Scientist: The target is a bacterial antibiotic biosynthesis monooxygenase: MTIVAIFEAVAGREDELAAALAALVAPTRAEDGCLDYDLHRDLERPGRFLFYENWTTRAAWNAHMESPHLRRHRETSPPLVARAEILQMEPTEGPD

The starting antibody Fv is: VH: EVQLVQSGAEVKKPGASVKVSCKASGYTFRDPYAYWVRQAPGQGLEWIGEINILSGITNFNEKFKSRATLTVDTSTSTAYLELSSLRSEDTAVYYCARGDFRQYWGQGTLVTVSS VL: DIQMTQSPSSLSASVGDRVTITCKASQNIKSWLAWFQQKPGKAPKGLIYSASKLQSGVPSRFSGSGSGTDFTLTISSLQPEDFATYYCQQDWSLPLTFGQGTKVEIK

Modelled complex:
């Protein structure tokens, strides 16, 4: 199961959001069922960030959404976030 | 080599404040939090709180929240714990910790509070 | 607050012994449990995170197991440098809390 999570910072708070999102990386990568959890910063829009995530099951991702680091993030980061979008995705096969 | 170097031992009277520093050097930590823990003589470990070095986000043990202040100086890579209204039971070694899941610890700072 | 209770409070063992220390959480903490080693007069250092994963540079004789409320640290063959106090810590819920410690002594 693939997740793409996109965050846009409140103007002037881009580096604060970067740090708040970075705090999620190590604990998330330690979760059961986490295959990939990669934070990226948009090169053309430095206030925009993307997580690229792969999970073994939807249940693993649901458990992640209830993790202590995600609970704390939801309590502390809203003043930093202007916009957030989560894309829940599955692989599509190529023509072969 | 990862190094967390803390300020030297302090002797304080009840009611005073103490400010302990923790300077990180020679390493870029993936986890942006600095953690503060204390250990009274002959006792176990007690979490005081934590601060995200760049965002300034803090979380505190409620026991300390009214008396503890966590700050950072990013220009020197130094985190600070200030504890006010000291009591004799605040006598302890104060540690900072950094890294994934608090892997690395400073050498500790003994704070003695005596009448 | 989540209480962490370690057993035993202390133990005596010889070099080469298999040592087992337990840690019990007052609530389900899933696998959000770390182990730390502290030698006399020294700062703690991290050993285990996520209940069972070794920190970098930790010898493979250390292992962790468990989930939910019951956790175990095992030292498969005790070495002279392993005589220390061991602490568990949960990071499932704030405040972060430690067990009371288990002192491993020379028999």
């Amino acid at each position: 199961m693939t997740i793409v999570a996109i965050f846009e910072a409140v103007a002037g708070r881009e580096d604060e959001l970067a740090a708040a999102l970075a705090a999620l990386v190590a604990p998330t990568r330690a979760e059961d069922g986490c295959l990939d959890y990669d934070l990226h910063r948009d090169l053309e829009r430095p206030g925009r960030f993307l997580f690229y995530e792969n999970w073994t099951t939807r249940a693993a991702w649901n458990a992640h959404m209830e993790s202590p680091h995600l609970r704390r993030h939801r309590e502390t980061s809203p003043p930093l976030v202007a916009r957030a979008e989560i894309l829940q995705m599955e692989p599509t096969e190529g023509p072969d | 080599e990862v190094q967390l170097v803390q300020s030297g031992a302090e002797v304080k009277k009840p009611g005073a404040s103490v400010k302990v520093s923790c300077k990180a050097s020679g390493y870029t930590f993936r986890d942006p939090y600095a953690y503060w823990v204390r250990q009274a003589p002959g006792q176990g470990l007690e979490w005081i709180g934590e601060i995200n070095i760049l965002s300034g986000i803090t979380n505190f043990n409620e026991k300390f929240k009214s008396r503890a202040t966590l700050t950072v100086d990013t220009s020197t890579s130094t985190a600070y714990l200030e504890l006010s209204s000291l009591r004799s039971e605040d006598t302890a070694v104060y540690y900072c910790a950094r890294g994934d899941f608090r892997q690395y610890w400073g050498q500790g700072t003994l704070v003695t509070v005596s009448s | 607050d989540i209480q962490m209770t370690q057993s035993p409070s202390s133990l005596s063992a010889s070099v080469g012994d298999r040592v087992t220390i337990t840690c019990k959480a007052s609530q389900n903490i899933k696998s959000w449990l770390a182990w730390f080693q502290q030698k006399p007069g020294k700062a703690p250092k991290g050993l285990i995170y996520s209940a069972s994963k070794l920190q970098s540079g930790v010898p493979s004789r250390f292992s962790g197991s468990g989930s939910g409320t019951d956790f175990t640290l095992t030292i498969s063959s005790l070495q002279p440098e392993d005589f220390a106090t061991y602490y568990c810590q949960q990071d499932w819920s704030l405040p972060l809390t430690f067990g009371q410690g288990t002192k491993v002594e020379i028999k």

Where do they meet?

Colleague: On a mostly helical surface. H: and L: mark the antibody's heavy and light chains, each numbered sequentially, and unprefixed residues are the target's. The heavy chain covers Glu16, Thr76 and a nonpolar strip of Ala19, Ala23, Ala26, Pro27 and Ala30. The light chain reaches the strip's end and Pro68, His69, Arg71 and Arg72. Every structure and binding effect here comes from computation, not experiment.

Scientist: True or false: with H:Tyr33Trp, H:Asn52Phe, H:Leu54Val and L:Ser50Val, the antibody binds less well.

Colleague: False; predicted binding improves. H:Trp33 lies against Arg72 and Thr76, whereas tyrosine meets Ala23. H:Phe52 trades a hydrogen bond to the Ala19 backbone for packing against Ala20 and Thr76. H:Val54 shifts from Ala19 to Glu16, and L:Val50, like serine, grazes Ala30. The larger rings may bury more surface, though no replacement is isolated. This mutant becomes the parent sequence.

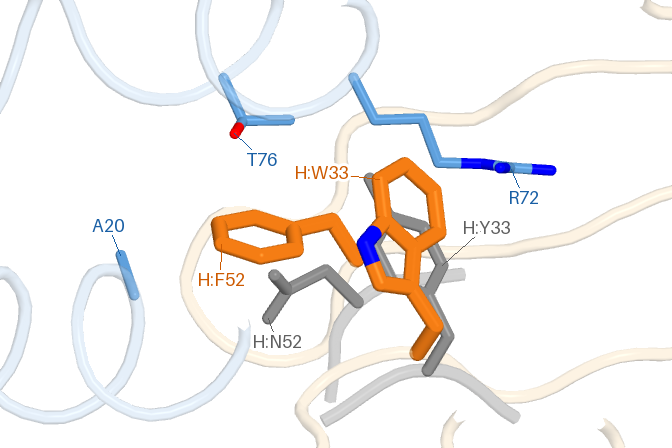
H:Asn52Phe and H:Tyr33Trp near Ala20, Arg72 and Thr76, with the old binder overlaid on the new pose, old side chains gray, new ones orange and target residues blue. Here and below, any dashes link polar atoms that lie close in one sampled model; the description keeps to bonds found in a majority of the models.

Scientist: Would H:Ile57Gln with H:Asp100Leu disrupt binding?

Colleague: Yes, predicted binding weakens, so the parent sequence stays. H:Gln57 keeps Thr76 and adds a hydrogen bond to the Glu75 backbone, while H:Leu100 extends from Ala26 to Ala23 and Pro27. These added contacts don't explain the loss.

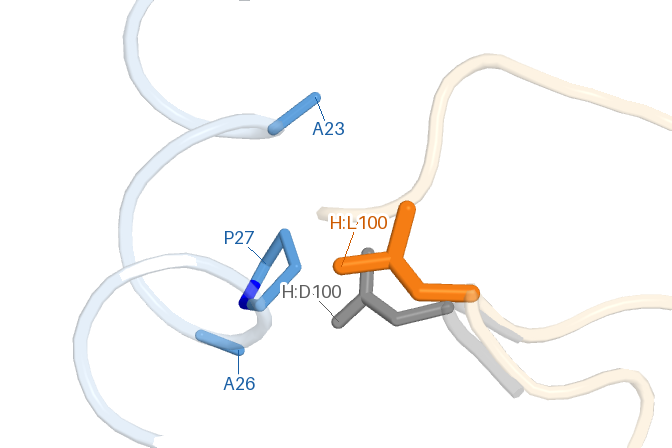
H:Asp100Leu beside Ala23, Ala26 and Pro27.

Scientist: In which direction do H:Arg30Lys, H:Pro32Ser, L:Trp32Phe and L:Tyr49Phe push binding?

Colleague: Sharply downward, as modelled. H:Ser32 loses proline's contact with Ala23, and L:Phe32 keeps Pro68 and His69 but exchanges Glu31 for Ser67. The other two positions have only glancing contacts to lose, so the proline or tryptophan probably matters more.

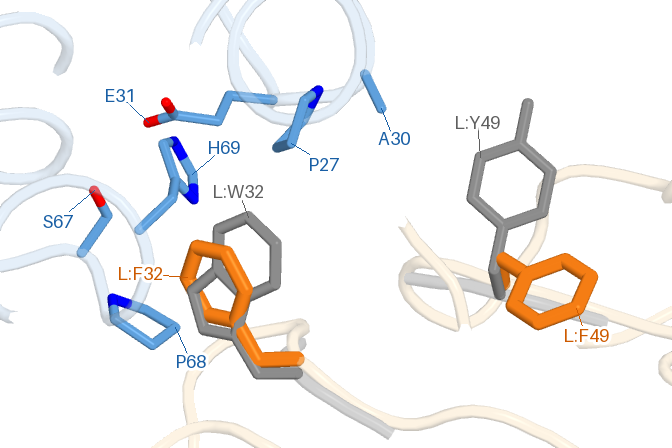
L:Trp32Phe and L:Tyr49Phe with Ala30, Glu31, Ser67, Pro68 and His69.

Scientist: Pick the word for binding with H:Phe52Val, H:Ile57Asp, L:Asp91Gln and L:Leu96Glu: stronger or weaker?

Colleague: Neither; it is predicted to be about equal, and none is kept. H:Val52 loses Ala20 and Thr76, and H:Asp57 only brushes Thr76. The salt bridge to Arg72 passes from L:Asp91 to L:Glu96, which may compensate for the lost packing.

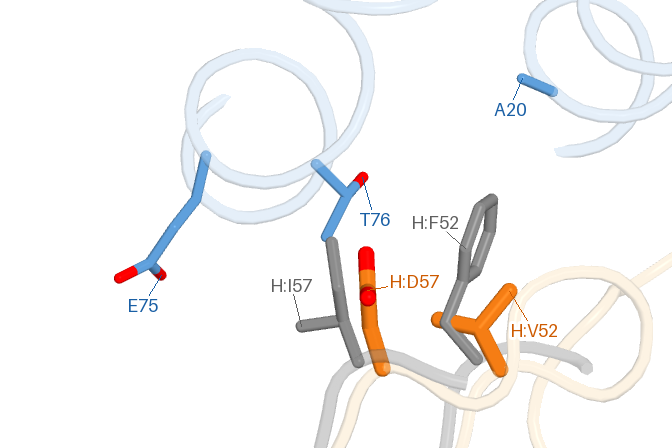
H:Ile57Asp and H:Phe52Val near Ala20, Glu75 and Thr76.

Scientist: True or false: with H:Phe52Leu alone, binding falls short of the parent sequence.

Colleague: False; predicted binding is about the same, and phenylalanine stays. Leucine keeps Ala20 but loses Thr76. H:Trp33's packing and H:Glu50's salt bridge to Arg72 also go, while H:Val54 gains Ala19 and H:Ser55 gains Glu16. The interface seems to accommodate another sizeable hydrophobic residue by redistributing contacts.

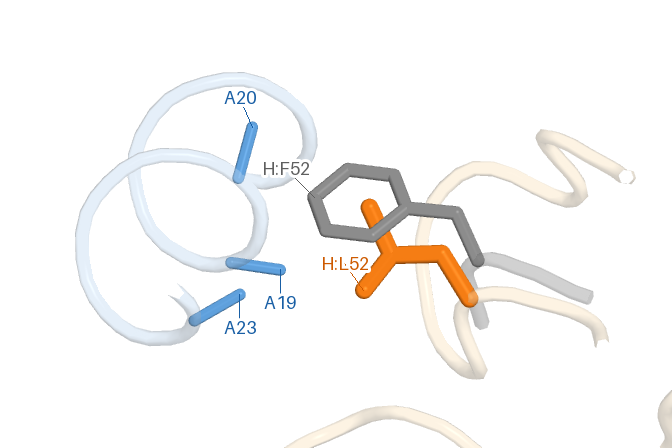
H:Phe52Leu near Ala19, Ala20 and Ala23, with the old binder overlaid on the new pose.

Scientist: Would H:Arg30Met with L:Asp91Gln disrupt binding?

Colleague: No, the pair enhances predicted binding and joins the parent sequence. H:Met30 gives up arginine's faint contacts around Ala22, and L:Gln91 gives up the Arg72 salt bridge, merely grazing Pro68. Contacts don't explain the gain; perhaps shedding charges makes these positions cheaper to remove from water.

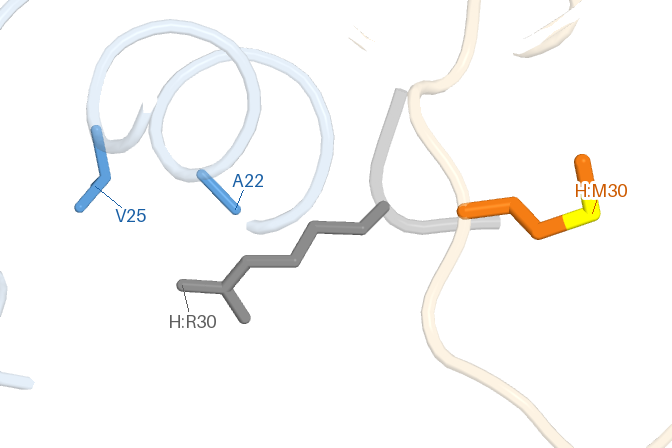
H:Arg30Met beside Ala22 and Val25.

Scientist: Which way do H:Trp33Tyr and H:Asp100Arg push binding?

Colleague: Far downward in the prediction, with no reliable pose to read contacts from. In the parent sequence, H:Trp33 meets Arg72 and Thr76, and H:Asp100 meets Ala26 and Pro27. A smaller ring could cost packing, and another positive charge could repel Arg72.

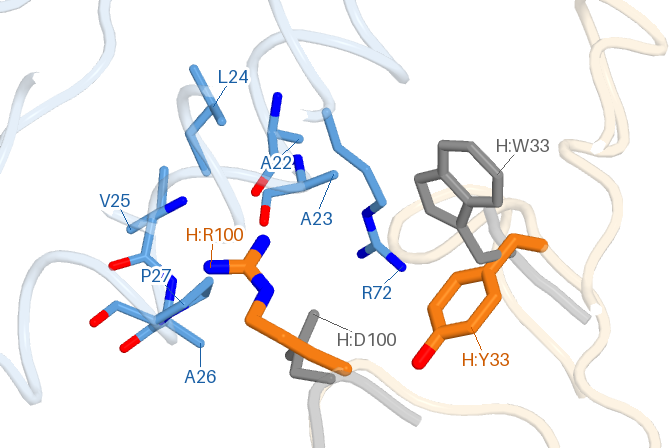
H:Asp100Arg and H:Trp33Tyr overlaid on the parent's pose, near Ala23, Ala26, Pro27 and Arg72.

Scientist: Stronger or weaker with H:Pro32Val, L:Trp32Leu, L:Gln91Tyr and L:Trp92Glu?

Colleague: Much weaker, as computed, and again the placement is uncertain. The mutant removes the proline on Ala23 and both tryptophans around Pro68. Aromatic faces pack well against proline rings, so losing them is a plausible cause.

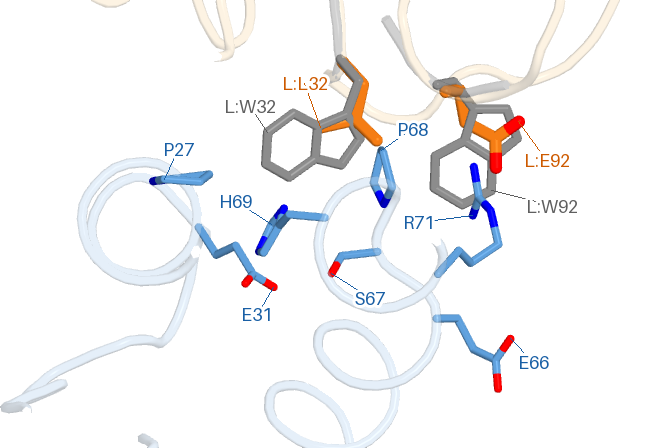
L:Trp32Leu and L:Trp92Glu overlaid on the parent's pose, near Glu31, Pro68, His69 and Arg71.

Scientist: True or false: H:Trp33Tyr, H:Tyr35Gln, H:Phe101Pro and L:Trp32Tyr together reduce binding.

Colleague: True, predicted binding falls greatly. H:Tyr33 keeps Arg72 but loses Thr76, H:Gln35 loses the hydrogen bond to Arg72, and L:Tyr32 holds only Pro68. H:Pro101 adds Ala26 to Pro27, apparently too little to offset the reduced reach elsewhere.

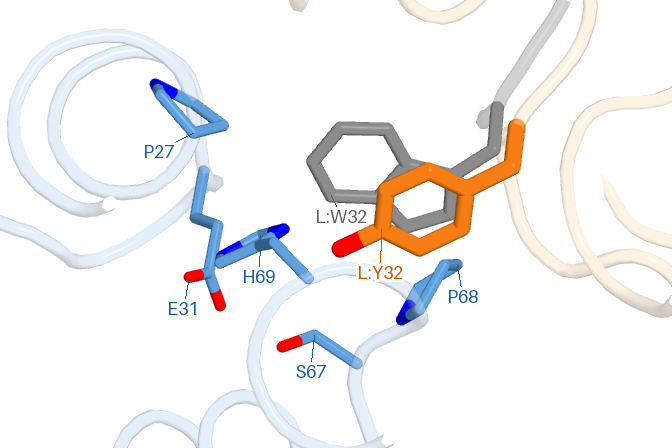
L:Trp32Tyr with Pro27, Glu31, Ser67, Pro68 and His69.

Scientist: Would H:Phe29Leu, H:Tyr35Arg, H:Asp100Tyr and H:Phe101Tyr disrupt binding?

Colleague: Yes, severely, in the model. H:Arg35 puts a positive charge beside Arg72 in place of a hydrogen bond, a likely penalty. H:Tyr100 exchanges Ala26 for His69, and H:Tyr101 moves from Pro27 to Ala26. Neither H:Phe29 nor its replacement steadily touches the target.

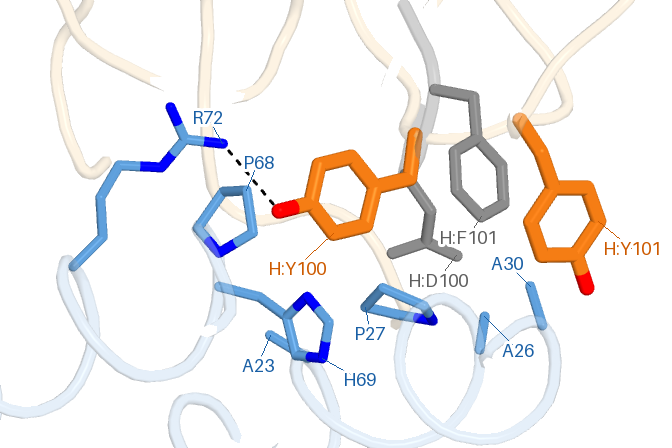
H:Asp100Tyr and H:Phe101Tyr near Ala26, Pro27, His69 and Arg72.

Scientist: In which direction do H:Trp33Ser and L:Trp92Tyr push binding?

Colleague: Steeply downward, by prediction. Serine loses Arg72 and Thr76, and H:Phe52 comes off Ala20. L:Tyr92 keeps the backbone hydrogen bond to Arg71 but leans on that residue instead of Pro68. Losing either broad ring could be responsible.

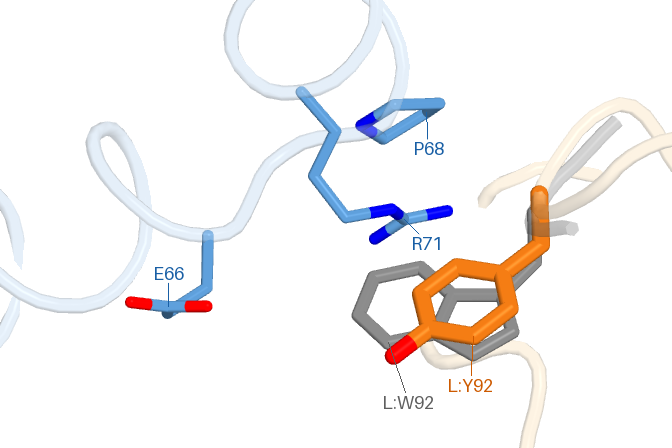
L:Trp92Tyr beside Glu66, Pro68 and Arg71.

Scientist: Pick the word for H:Asn59Leu: stronger or weaker?

Colleague: Stronger in predicted binding, and it enters the parent sequence. Asparagine only skims Arg72 and Glu75, whereas leucine settles against both and Thr76. This replacement stands alone, so it earns the credit. Charged side chains have nonpolar carbon stems, and leucine probably covers those along with threonine's methyl group.

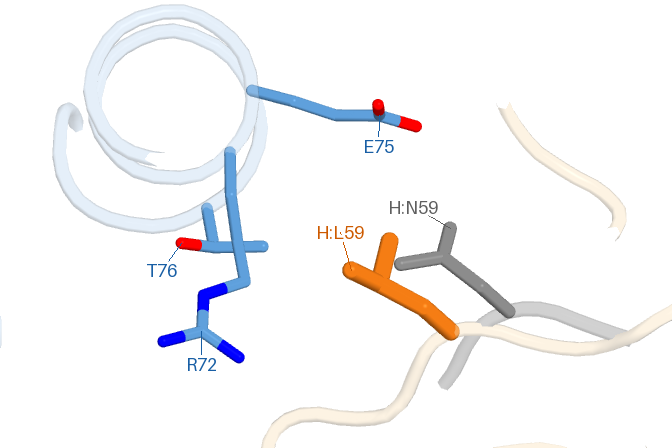
H:Asn59Leu beside Arg72, Glu75 and Thr76.

Scientist: True or false: with H:Asp31Arg, H:Ser55Val, L:Trp92Tyr and L:Ser93Gly, binding no longer matches the parent sequence.

Colleague: True; it is predicted to be far weaker. H:Val55 lacks the hydroxyl that bonds to Glu16 and meets Leu80 instead. L:Tyr92 loses Pro68, and H:Tyr35's bond to Arg72 disappears. The other two positions contact little, though glycine may loosen its loop.

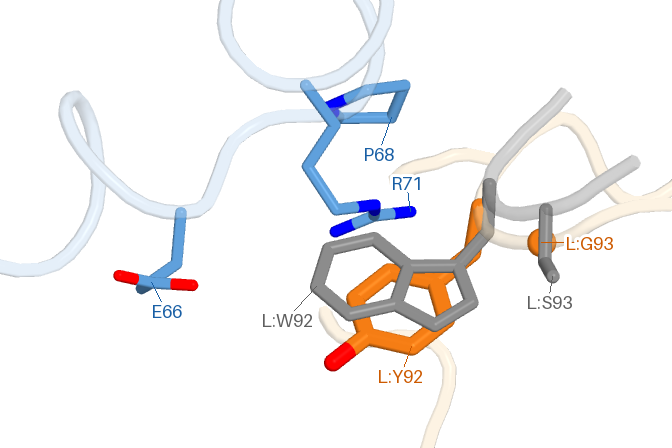
L:Trp92Tyr and L:Ser93Gly near Glu66, Pro68 and Arg71.

Scientist: Would H:Val54Ser, H:Leu59Tyr, L:Tyr49Ala and L:Gln91Asn disrupt binding?

Colleague: Yes, predicted binding drops steeply. H:Tyr59 hydrogen-bonds to Glu75 but loses leucine's packing with Arg72 and Thr76, and H:Tyr35 releases Arg72. H:Ser54 still meets Glu16, L:Asn91 still grazes Pro68, and L:Ala49 loses a faint touch on Ala30. The losses around Arg72 may outweigh the new bond.

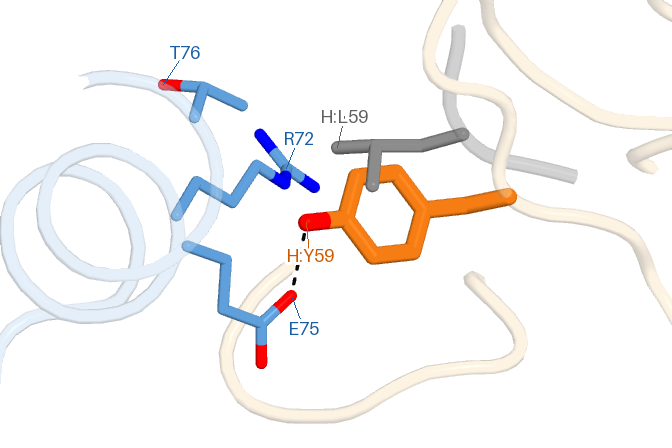
H:Leu59Tyr with Arg72, Glu75 and Thr76.

Scientist: Which way do H:Phe52Leu and H:Phe101Leu move binding?

Colleague: Far downward, as modelled. H:Leu52 keeps Ala20 but loses Ala19, and H:Leu101 loses Pro27. Since H:Phe52Leu alone is about neutral, suspicion falls on H:Phe101Leu, though that comparison involves an earlier parent sequence.

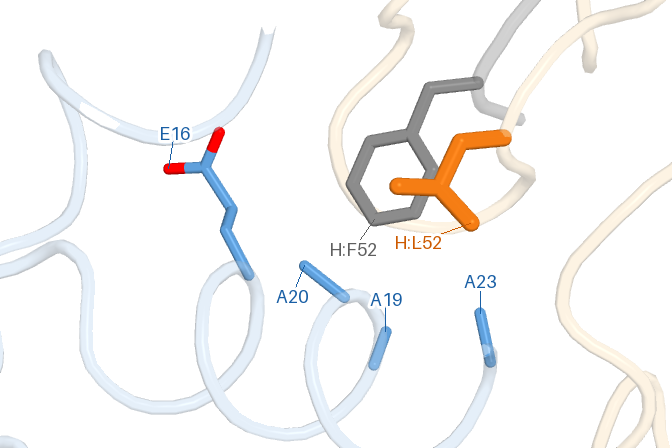
H:Phe52Leu near Glu16, Ala19, Ala20 and Ala23.

Scientist: Stronger or weaker with H:Trp33Ile, H:Ile53Thr, L:Gln91Asp and L:Trp92Tyr?

Colleague: Much weaker, by prediction. H:Ile33 meets Ala23 instead of Arg72 and Thr76, L:Tyr92 loses Pro68, and H:Thr53, like isoleucine, has no lasting contact. L:Asp91 restores the Arg72 salt bridge, which seemingly cannot make up for the aromatic packing.

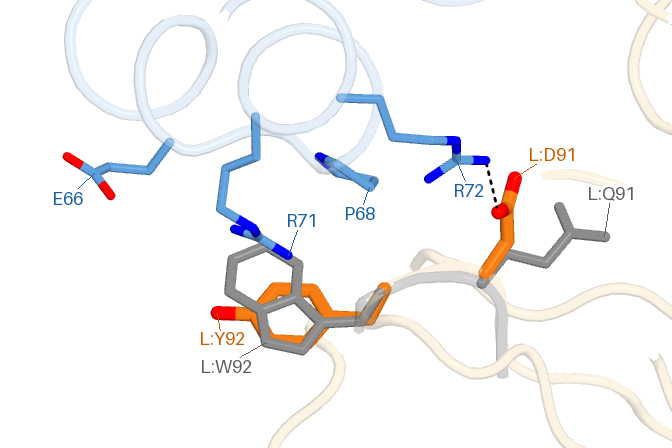
L:Trp92Tyr and L:Gln91Asp near Glu66, Pro68, Arg71 and Arg72.

Scientist: True or false: H:Phe52Asn, H:Leu59Asn, L:Val50Ser and L:Gln91Asp together weaken binding.

Colleague: True, by a large predicted margin. All four restore starting residues. Neither asparagine holds the target, so their packing against Ala19, Ala20, Arg72, Glu75 and Thr76 is gone. L:Ser50 still brushes Ala30, and L:Asp91 forms no salt bridge here. This fits a preference for hydrophobic side chains at the two heavy-chain positions.

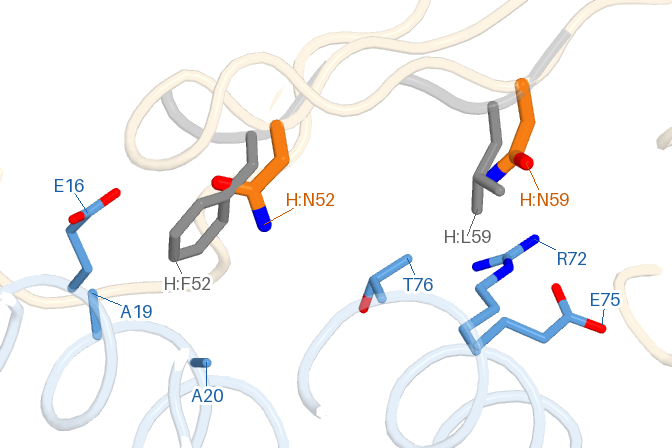
H:Leu59Asn and H:Phe52Asn with Ala19, Ala20, Arg72, Glu75 and Thr76.

Scientist: Would L:Ser93Asp disrupt binding?

Colleague: No, predicted binding looks undisturbed, and serine stays. Aspartate turns a glancing contact with Arg71 into a salt bridge, but the attraction may only repay the cost of stripping water from both charges.

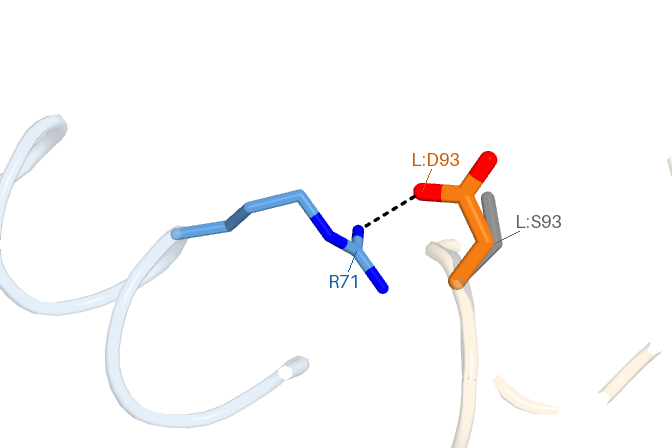
L:Ser93Asp beside Arg71.

Scientist: Which design comes out best overall?

Colleague: The one carrying H:Arg30Met, H:Tyr33Trp, H:Asn52Phe, H:Leu54Val, H:Asn59Leu, L:Ser50Val and L:Asp91Gln. It is predicted to bind far better than the start, with a confidently modelled interface: VH: EVQLVQSGAEVKKPGASVKVSCKASGYTFMDPWAYWVRQAPGQGLEWIGEIFIVSGITLFNEKFKSRATLTVDTSTSTAYLELSSLRSEDTAVYYCARGDFRQYWGQGTLVTVSS VL: DIQMTQSPSSLSASVGDRVTITCKASQNIKSWLAWFQQKPGKAPKGLIYVASKLQSGVPSRFSGSGSGTDFTLTISSLQPEDFATYYCQQQWSLPLTFGQGTKVEIK

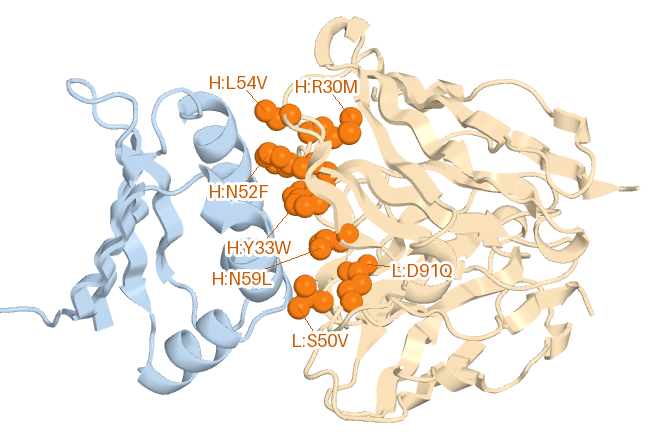
The whole final complex, with the target pale blue, the binder pale orange and side chains that differ from the start as orange spheres.

Scientist: So what does this target want from a binder?

Colleague: The predictions favor broad nonpolar coverage of Arg72 and Thr76 by H:Trp33 and H:Leu59, the leucine having the clearest evidence, with H:Tyr35 and H:Glu50 as polar partners for Arg72. Along the alanine-rich strip they favor H:Pro32, a sizeable hydrophobic residue such as H:Phe52, the small H:Asp100 at Ala26 and the aromatic H:Phe101 on Pro27. They also favor H:Ser55's hydroxyl at Glu16, and the large rings of L:Trp32 and L:Trp92 around Pro68.

They disfavor shrinking those three tryptophans, adding positive charge near Arg72, or trading H:Leu59's packing for a hydrogen bond, and an extra salt bridge need not help. Most of these preferences are inferred from grouped replacements, so they hold more firmly as a pattern than residue by residue.